The antibody Fv studied here covers a surface of strands and loops on FliK, the flagellar hook-length control protein, from an unclassified Geomicrobium. The sequence used may be just one domain of the protein. All structures and binding outcomes below are computed predictions, and none comes from an assay.

Target: MLNYAFSVPRAGTITSISAYFSVTAALSLIGSSVTVNAQLFSSSTPNNTFTAIPGASVNLPPLTGVISLGQTLNNIVSGLSIPVTPQTRLLLVLSATSSGISLANVVEGYASAGISIS

Starting design: VH: QVQLVQSGGEVKKPGASVKVSCKASGYIFNNYGFSWVRQAPGQGLEWMGWIDLDIDEAKYAQKVQGRVSMTIDTHTSTANMELRSLRSDDTAVYYCAKEYAIFFALGEPVYKSVWGQGTTVTVSS VL: DVVMTQSPLSLPVTLGQPASISCRSSQSVVDEFGNQLLSWFQQRPGQSPRRLIYKASTRASGVPDRFSGSGSGTDFTLKISRVEAEDVGVYYCMQTVQEPPTFGGGTKVEIK

Backbone model:
């Protein structure tokens, strides 16, 4: 059971998204890459229905070849101008995608991310 | 969630070409990578290749090397596979596929595998 | 290419009884880190394939716990502890230790 939604207590503007990923299992990728992404979702009613906010995402550098235990990735996107209303629920979702059909290309790790609201 | 919707079935003669499209609908995390797998009638699954725009690379199964091209139109979230110089043994259902994981802070990742509905290509004279 | 051999080709089972499917690879499917890069897929009649198991023994999200995978190196088994009507279909193993990824020939599970 996972509930990582955050309720915004006042009106504001989202200006940046930062994400970090730390590999916890070594893996040898075959024939593809794995890209970790952080995408922001919102529920402005609010309710339990979340919709991706266009442009509110950041990609980490792609993982290729041999993925080492303890390898880390990070990135930040700045200059966003996404308005939010009081009590909007925000959910920051980290995902990994692969071009292959092998779940062996799915990276295990710890993820963290944050946003700036002015 | 994500659905992969493929183009309709086709009947072709030997020597012709076929283009199978695969459109992602719903929210997709990344439309830069897709895989293709085929299944001949009454047979098992056979990997055909993948395309990965994150590293600007495509790889094809040796059996179809030189006859296949895979592309992605990122504007429309549509992957395309073209197979040229068709032979009768290219008769199969062609699938596109995409796999991803969703990470939660202290939970197990949720792994998802999304396959298109399949496109039947029949090659006969 | 790594050849994946499944047995049996056809497996009639009684509802509520266990089923066991074997997959053997021509080479080890273990990577340099000890990961067993073996997956199991289910294809129900008229449907696209669905991943059940990855890394030999880990269930994919939403897969019932009656499905389990085991084995190591070159010999692998998929078990269904109590077969239900919805488990009818063809099951495939797949290796991803070497290019190209290769599938087994499939095992058809049907209710007798």
């Amino acid at each position: 059971m996972l509930n990582y939604a955050f309720s915004v207590p006042r009106a504001g503007t989202i200006t940046s998204i930062s994400a970090y990923f730390s590999v916890t299992a070594a893996l040898s990728l075959i024939g593809s890459s794995v890209t970790v992404n952080a995408q922001l979702f919102s529920s402005s009613t609010p309710n339990n229905t979340f919709t991706a906010i266009p442009g509110a995402s950041v990609n980490l550098p792609p993982l290729t070849g041999v993925i080492s235990l303890g390898q880390t990735l990070n990135n930040i996107v700045s200059g966003l101008s996404i308005p939010v209303t009081p009590q909007t629920r925000l959910l920051l979702v980290l995902s990994a995608t692969s071009s292959g059909i092998s779940l062996a290309n799915v990276v295990e790790g710890y993820a963290s991310a944050g946003i700036s609201i002015s | 969630q994500v659905q992969l919707v493929q183009s309709g079935g086709e009947v072709k003669k030997p020597g012709a070409s076929v283009k199978v499209s695969c459109k992602a609908s719903g929210y997709i995390f990344n439309n830069y990578g897709f895989s293709w797998v085929r299944q001949a009638p009454g047979q098992g699954l056979e990997w055909m290749g993948w395309i990965d725009l994150d590293i600007d690379e495509a790889k094809y199964a040796q059996k179809v090397q030189g006859r296949v091209s895979m592309t992605i139109d990122t504007h429309t979230s549509t992957a395309n596979m073209e197979l040229r110089s068709l032979r009768s043994d290219d008769t199969a259902v062609y699938y596109c596929a995409k796999e991803y994981a969703i990470f939660f802070a202290l939970g197990e990742p949720v792994y998802k595998s999304v396959w298109g509905q399949g496109t039947t290509v029949t090659v006969s004279s | 290419d790594v050849v994946m051999t499944q047995s049996p080709l056809s497996l009639p089972v009684t509802l509520g009884q266990p089923a066991s499917i074997s997959c053997r690879s021509s080479q080890s499917v273990v990577d340099e880190f000890g990961n067993q890069l073996l997956s199991w897929f289910q294809q129900r009649p008229g449907q696209s394939p669905r991943r059940l198991i990855y890394k030999a023994s880990t269930r994919a999200s939403g897969v019932p716990d009656r499905f389990s995978g085991s084995g190591s190196g070159t010999d692998f088994t998929l078990k269904i502890s109590r077969v239900e009507a919805e488990d009818v279909g063809v099951y495939y193993c797949m290796q991803t230790v070497q290019e190209p990824p290769t599938f087994g020939g499939g095992t058809k599970v049907e209710i007798k």

Binder residues carry H: for the heavy chain or L: for the light chain, and target residues have no prefix. Numbering runs sequentially along each chain rather than following an antibody scheme.

At the start, CDR-H3 pairs its backbone with the target's Leu94, Ala96 and Ser98, while Ile101 projects from a loop between the two antibody domains. CDR-H2 lies along Gly31 to Thr35, and CDR-L1 covers Ala26 to Ser28. Each candidate is made from the best design so far and compared with it.

## Candidate 1

The edits are H:G33L + H:E99L. H:Gly33 in CDR-H1 grazes Ser98 and Ser99. H:Glu99 in CDR-H3 hydrogen-bonds to the backbone of Ser98 and Leu103 and rests against Ile101 and Leu103.

The result is a large predicted loss. No reliable pose emerges, so new contacts cannot be read. Leucine may crowd the space beside the glycine, and it cannot make glutamate's side-chain hydrogen bonds.

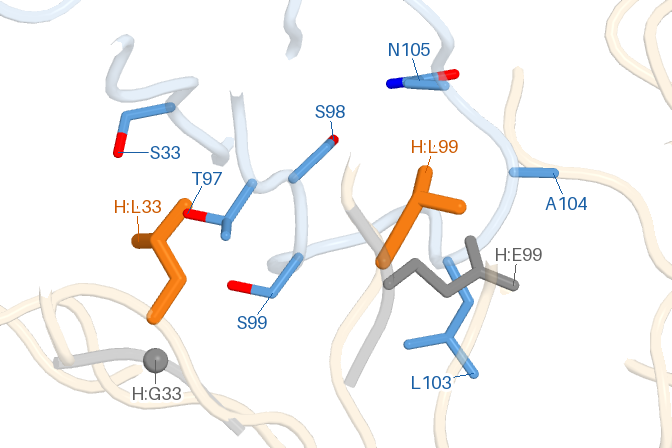
H:G33L + H:E99L near Ser98, Ser99 and Leu103, with old side chains gray, new ones orange and target residues blue. Here and below, any dashes link polar atoms that lie close in one sampled model; only those that persist from model to model count as bonds in the text.

## Candidate 2

H:W50Q + H:D54N alters CDR-H2. H:Trp50 hydrogen-bonds to the Gly31 backbone and lies against Gly31, Ser32 and Ser99, while H:Asp54 bonds to Thr35.

This brings a predicted gain, and both edits are carried forward. H:Gln50 preserves the Gly31 bond with less bulk. H:Asn54 bonds to both Ser33 and Thr35 and touches Pro62. Neutral amides, which can donate and accept hydrogen bonds, plausibly suit this uncharged, hydroxyl-rich patch.

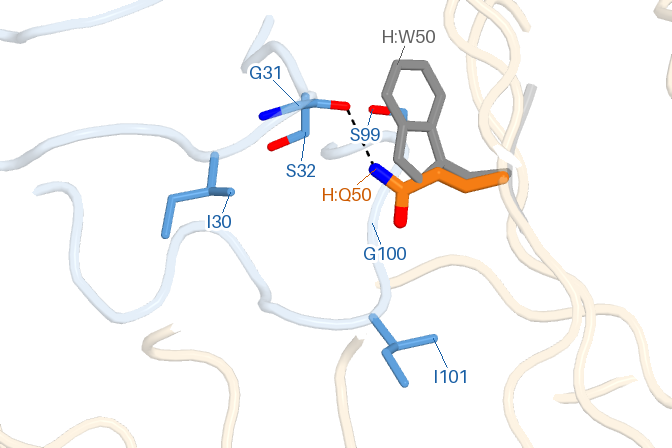
H:W50Q beside Gly31, Ser32 and Ser99.

## Candidate 3

Next comes H:F29L + H:Y111W. In the best design so far, H:Phe29 of CDR-H1 contacts Asn37, Ser95 and Thr97, and H:Tyr111 of CDR-H3 touches Ala104.

The pair yields a predicted gain and is kept. H:Leu29 meets Gln39, while H:Trp111 spreads across Val34, Ala96, Thr97, Ser98, Leu103 and Val106. The larger ring probably fills this mostly nonpolar site better, although the leucine may contribute too.

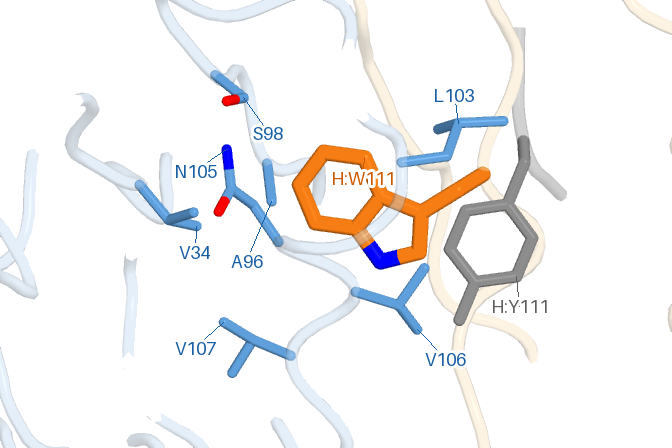
H:Y111W among Val34, Ala96, Leu103 and Val106.

## Candidate 4

In H:N54Q + L:F33K, the outgoing asparagine bonds to Thr35 and touches Pro62. The CDR-L1 phenylalanine covers Ala26, Leu27, Ser28 and Val66.

A predicted loss follows. H:Gln54 retains Thr35 but leaves Pro62, and L:Lys33 touches only Leu27. A flexible, charged chain is probably a poor substitute for a ring on this largely hydrophobic patch.

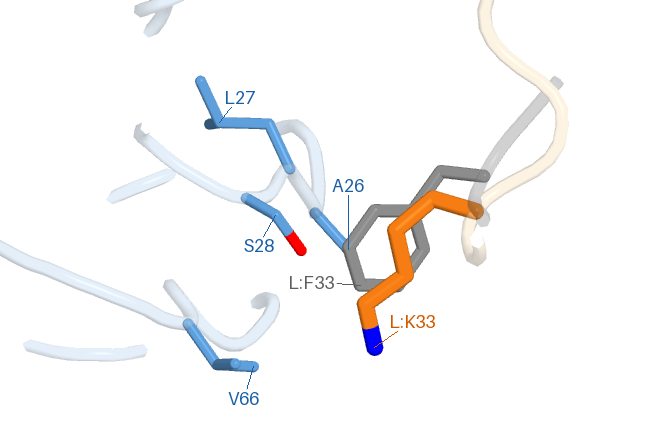
L:F33K with Ala26, Leu27, Ser28 and Val66.

## Candidate 5

H:Q50D + L:F33M replaces the same phenylalanine, along with the glutamine that bonds to the Gly31 backbone.

Here the outcome is a predicted loss. H:Asp50 bonds to Ser102 instead of Gly31, perhaps because it is shorter and has no side-chain hydrogen to donate. L:Met33 holds Ala26 and Leu27 but misses Ser28 and Val66, so it covers less than the ring does.

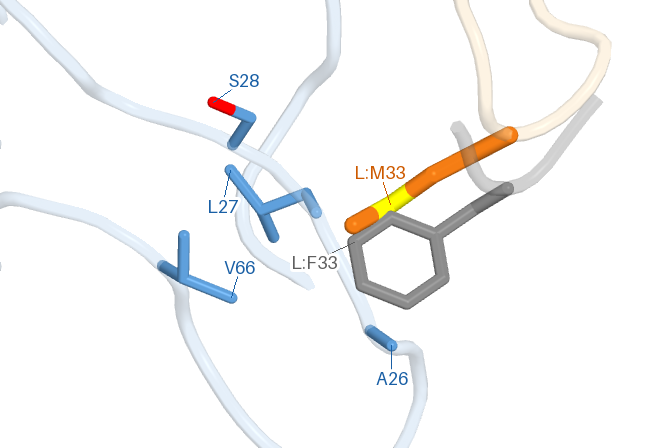
L:F33M next to Ala26, Leu27, Ser28 and Val66.

## Candidate 6

The edits are H:A101Q + L:M94L. H:Ala101 in CDR-H3 pairs backbone to backbone with Ala96, and L:Met94 in CDR-L3 presses against Ile101.

The predicted loss is large. H:Gln101 keeps the pairing and reaches Val107, but L:Leu94 has no lasting target contact. H:Glu99 also gives up its bonds to the Ser102 and Leu103 backbone. Branched leucine may lack the reach for Ile101, or glutamine may displace the neighboring loop.

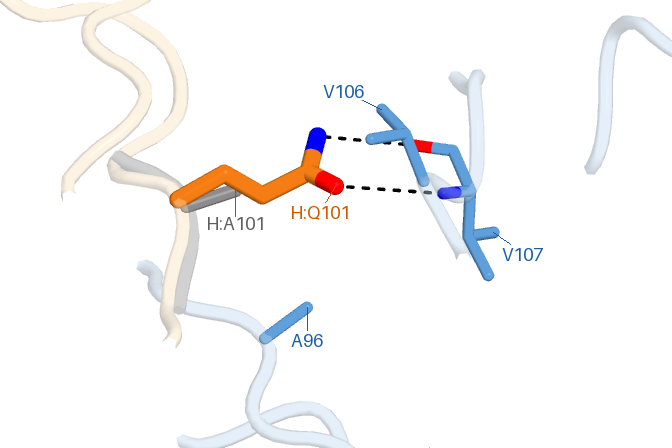
H:A101Q near Ala96, Val106 and Val107.

## Candidate 7

H:E108R + L:N35V reverses a CDR-H3 charge that lies near the target's own Glu108. The CDR-L1 asparagine only brushes Ala26 and Leu27.

Predicted binding is essentially unchanged, and neither edit is kept. H:Arg108 settles against Tyr110 without forming a salt bridge, and L:Val35 makes no consistent contact. The apparent repulsion may matter little, or the edits may offset each other.

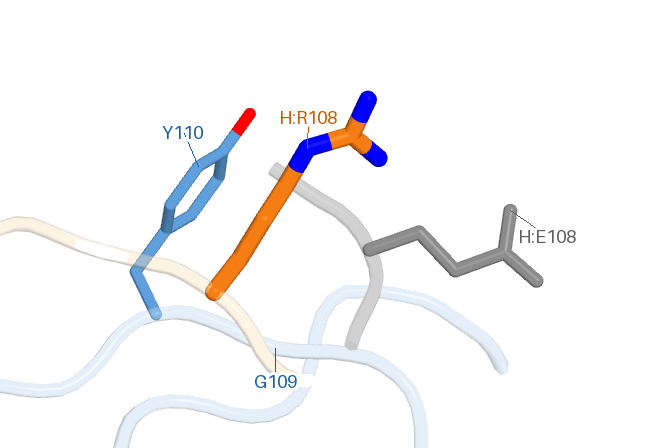
H:E108R near Gly109 and Tyr110, with the old binder laid onto the new pose.

## Candidate 8

With H:F103V + L:E32L, CDR-H3 gives up a ring that touches Phe21, Leu94, Ser95, Ala96 and Ala111, on a residue whose backbone pairs with Leu94. L:Glu32 in CDR-L1 skims Val66.

This is a predicted loss. H:Val103 maintains the backbone pairing but no longer reaches Phe21 or Ala96, and L:Leu32 finds no stable partner. Valine seems too small for this hydrophobic site.

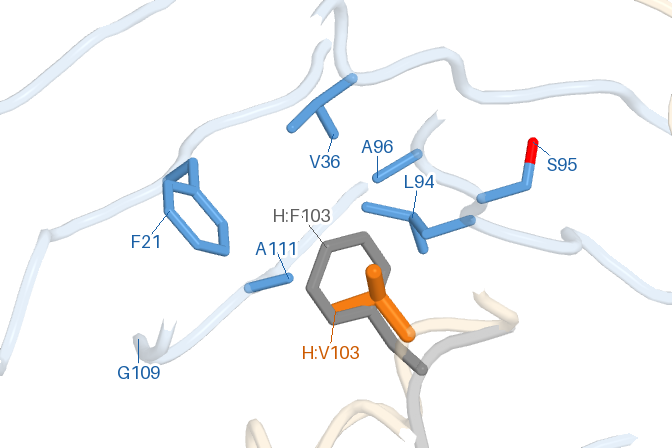
H:F103V among Phe21, Leu94, Ala96 and Ala111.

## Candidate 9

H:I28R + H:S113L changes two residues in faint contact with the target. H:Ile28 in CDR-H1 lies near Ser95 and Thr97, and H:Ser113 in CDR-H3 near Leu103.

A predicted gain makes this the best design so far. H:Arg28 has no persistent contact, but H:Leu113 meets Ile101, and H:Tyr27 picks up Val93 and Ser95. Added nonpolar cover for Ile101 is a plausible cause, though the edits are not tested separately.

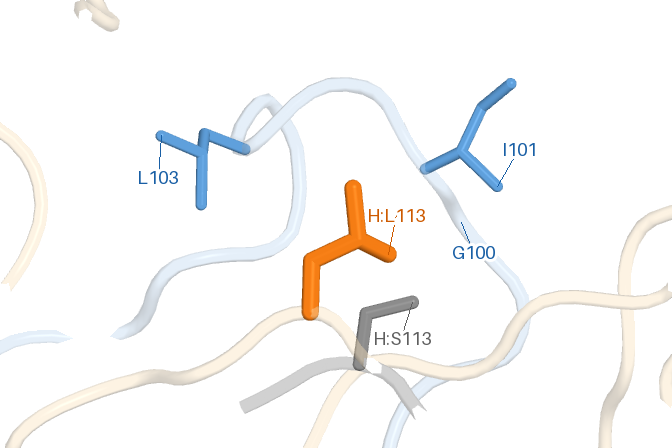
H:S113L beside Gly100, Ile101 and Leu103.

## Candidate 10

Both edits of H:A105F + H:W111Y fall in CDR-H3. H:Ala105 touches Ser112. H:Trp111 now contacts Val34, Ala96 to Ser98, Val106 and Val107, and bonds to the Val107 backbone.

They produce a large predicted loss. H:Phe105 still touches just Ser112. H:Tyr111 keeps the hydrogen bond but otherwise rests only on Ala104, suggesting that the smaller ring leaves the site underfilled.

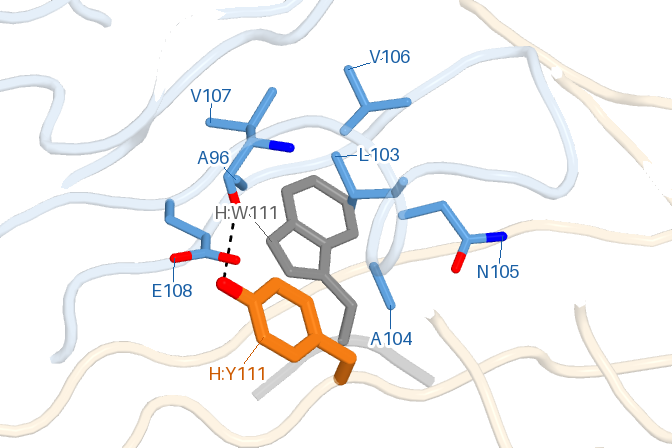
H:W111Y near Ala96, Ala104, Val106 and Val107.

## Candidate 11

H:N30S + H:W111Y combines that tryptophan replacement with a CDR-H1 edit. H:Asn30 bonds to Asn59 and, through its backbone, to Thr97.

Again the predicted loss is large. H:Ser30 touches Thr35 and makes neither bond. H:Tyr111 holds Val106 and the Val107 backbone but abandons Val34 and Ala96 to Ser98. Lost hydrogen bonds and lost packing could both contribute.

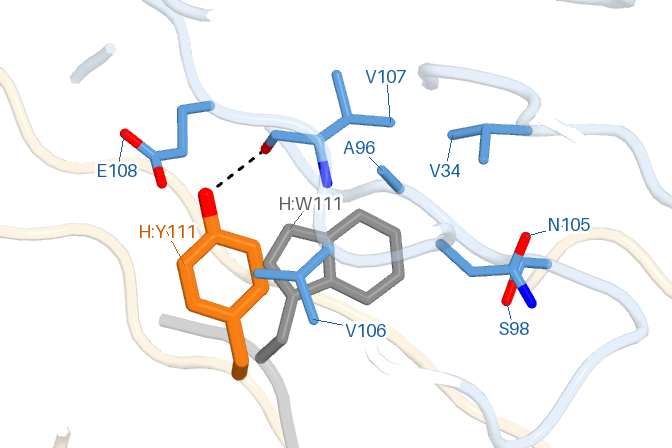
H:W111Y with Val34, Ala96, Val106 and Val107.

## Candidate 12

H:W111Y + H:L113Y puts tyrosine in place of both the broadly packed tryptophan and the leucine against Ile101.

The design suffers a large predicted loss. H:Tyr113 keeps Ile101 and adds a bond to its backbone, while H:Tyr111 again retreats to Val106 and Val107. Three different partner edits now share this outcome, which points to removal of the tryptophan as the likely common cause.

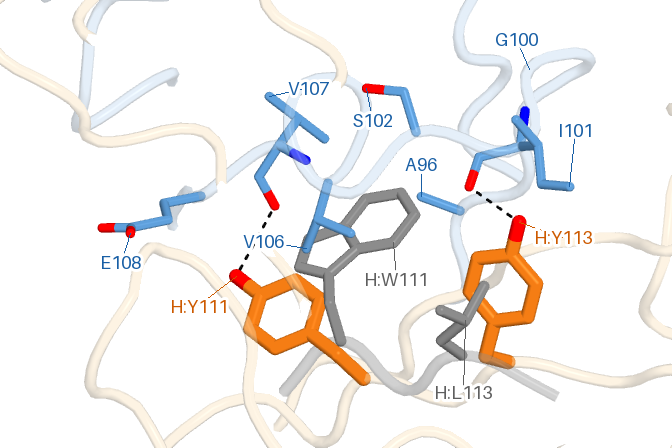
H:W111Y + H:L113Y around Ala96, Ile101, Val106 and Val107.

## Candidate 13

The pair is H:Q50H + L:F33G. At this stage H:Gln50 bonds to the backbone of Ile30 and Gly31, and L:Phe33 lies on Ala26 and Leu27.

It gives a predicted loss. H:His50 bonds only to Gly31, and L:Gly33 scarcely reaches Ala26. New light-chain bonds to Ser28 and Val106 apparently do not compensate. Every replacement of L:Phe33 has reduced its coverage, though always alongside another edit.

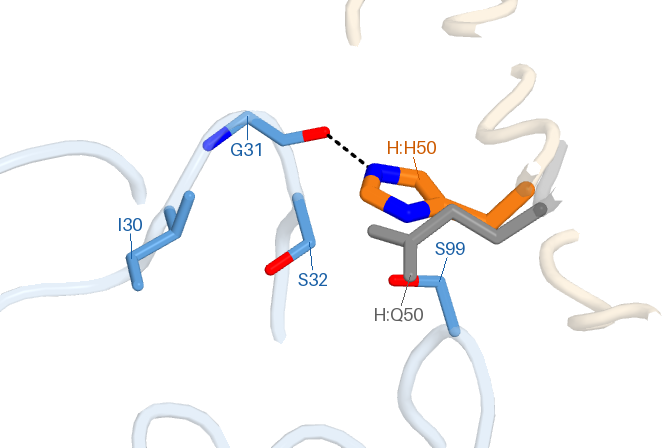
H:Q50H beside Ile30, Gly31 and Ser32.

## Candidate 14

H:G107P + H:P109V moves a proline within CDR-H3. H:Gly107 lightly touches Tyr110 and Ala111, and H:Pro109 rests on Phe21.

A large predicted loss results. H:Pro107 contacts Tyr110, while H:Val109 leaves Phe21 and only grazes Val107 and Gly109. Glycine permits unusual backbone angles and proline restricts them, so the edits may distort the loop.

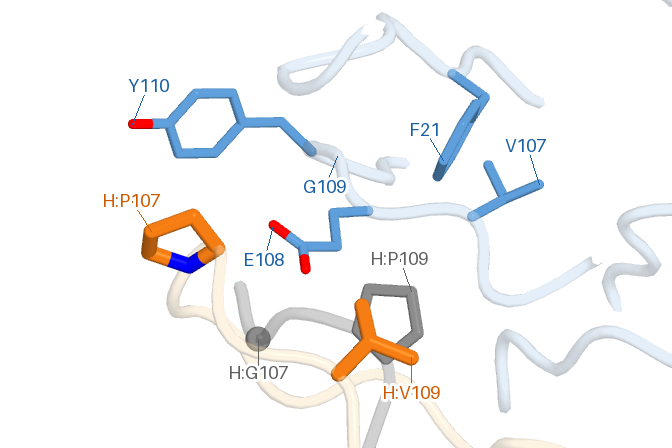
H:G107P + H:P109V near Phe21, Val107, Gly109 and Tyr110.

## Candidate 15

H:F104H + L:E32G replaces a CDR-H3 ring lying on Met1, Tyr4, Leu91 and Val93. L:Glu32 has no regular contact at this point.

The comparison shows a predicted loss. H:His104 does not stay on the target, and L:Gly32 just brushes Ser28. H:Gln50 loses its bond to Ile30, and H:Asp52 its bond to the Ser33 backbone. These shifts do not establish which edit is responsible.

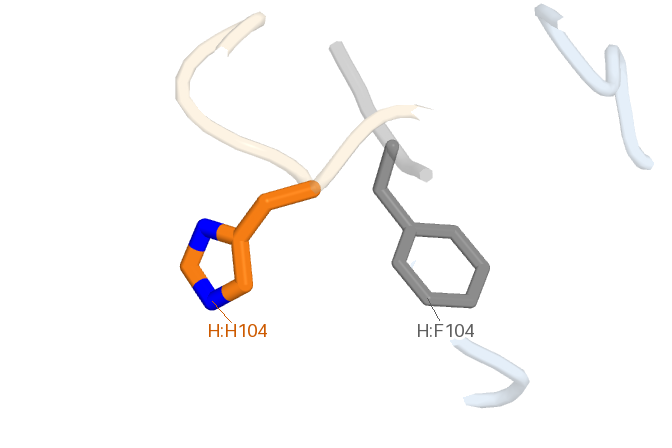
H:F104H with the old binder laid onto the new pose and no target residue close enough to draw.

## Candidate 16

H:F104D + L:T96N removes the same ring from Met1, Tyr4, Leu91 and Val93, and changes a CDR-L3 threonine that touches Ser102.

This time there is a predicted gain, and both edits are carried forward. H:Asp104 makes no sustained contact, but L:Asn96 bonds to the Ile101 backbone. H:Ala97 also meets Ile101, and H:Glu99 bonds to Asn105. A firmer hold on this loop may explain the gain. Since histidine and aspartate both leave the target, losing the ring's contacts cannot alone account for candidate 15.

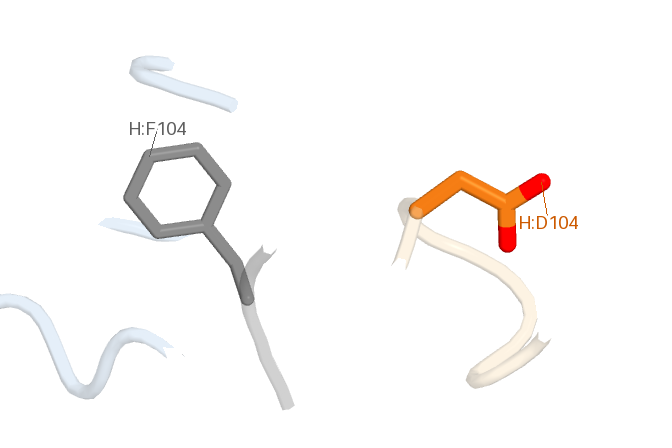
H:F104D with the old binder laid onto the new pose and no target residue within drawing range.

## Candidate 17

H:N30S + H:W111Y returns on the updated design. H:Asn30 now only skims Asn59 and Thr97. H:Trp111 contacts Val34, Ala104, Asn105 and Val107, and bonds to the Val107 backbone.

The outcome is a large predicted loss. H:Ser30 is marginal too, and H:Tyr111 keeps the backbone bond and touches Leu103 and Ala104 but loses Val34 and Asn105. With so little contact at stake in CDR-H1, the tryptophan's removal is the likelier cause.

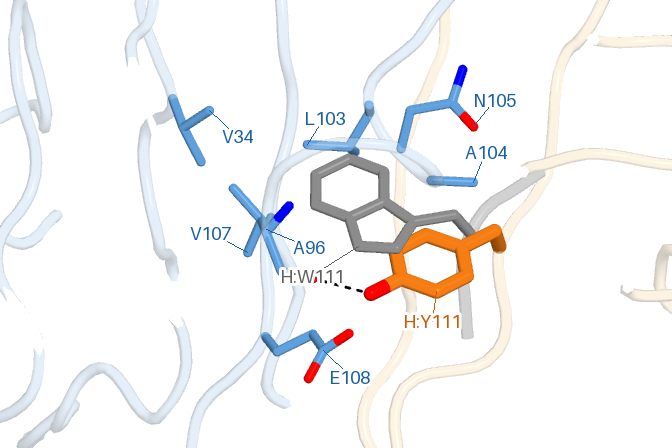
H:W111Y among Val34, Leu103, Ala104 and Val107.

## What the target wants

The best design overall is candidate 16, carrying H:I28R + H:F29L + H:W50Q + H:D54N + H:F104D + H:Y111W + H:S113L + L:T96N. It shows a large predicted gain over the start, with a confidently modelled interface.

Final design: VH: QVQLVQSGGEVKKPGASVKVSCKASGYRLNNYGFSWVRQAPGQGLEWMGQIDLNIDEAKYAQKVQGRVSMTIDTHTSTANMELRSLRSDDTAVYYCAKEYAIFDALGEPVWKLVWGQGTTVTVSS VL: DVVMTQSPLSLPVTLGQPASISCRSSQSVVDEFGNQLLSWFQQRPGQSPRRLIYKASTRASGVPDRFSGSGSGTDFTLKISRVEAEDVGVYYCMQNVQEPPTFGGGTKVEIK

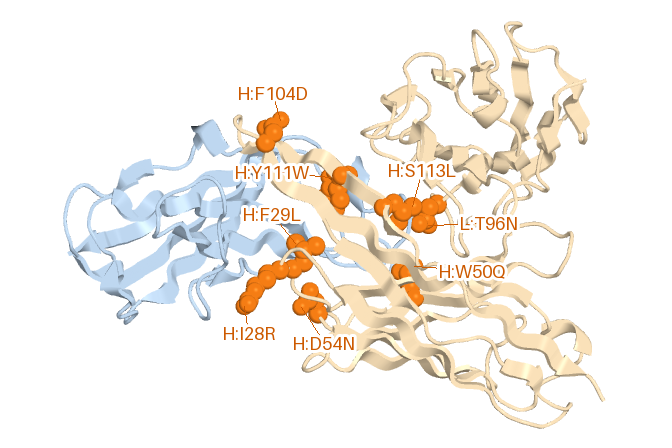
The whole final complex, with the target pale blue, the binder pale orange and side chains that differ from the start as orange spheres.

Because edits come in pairs, preferences at single positions are inferences. The predictions favor a CDR-H3 that pairs its backbone with Leu94, Ala96 and Ser98 and supplies large rings: H:Trp111 between Val34 and Val107, and H:Phe103 against Phe21. Around Ile101, they favor nonpolar cover from H:Leu113 and L:Met94, with H:Glu99 and L:Asn96 bonding to that loop's backbone. Neutral amides, H:Gln50 and H:Asn54, suit the stretch from Gly31 to Thr35, and L:Phe33 suits Ala26 and Leu27. A ring at H:104 appears dispensable.

The predictions argue against shrinking the rings at H:111, H:103 or L:33, enlarging H:Gly33 or H:Ala101, stripping the polar group from H:Glu99, and disturbing the glycine and proline at H:107 and H:109.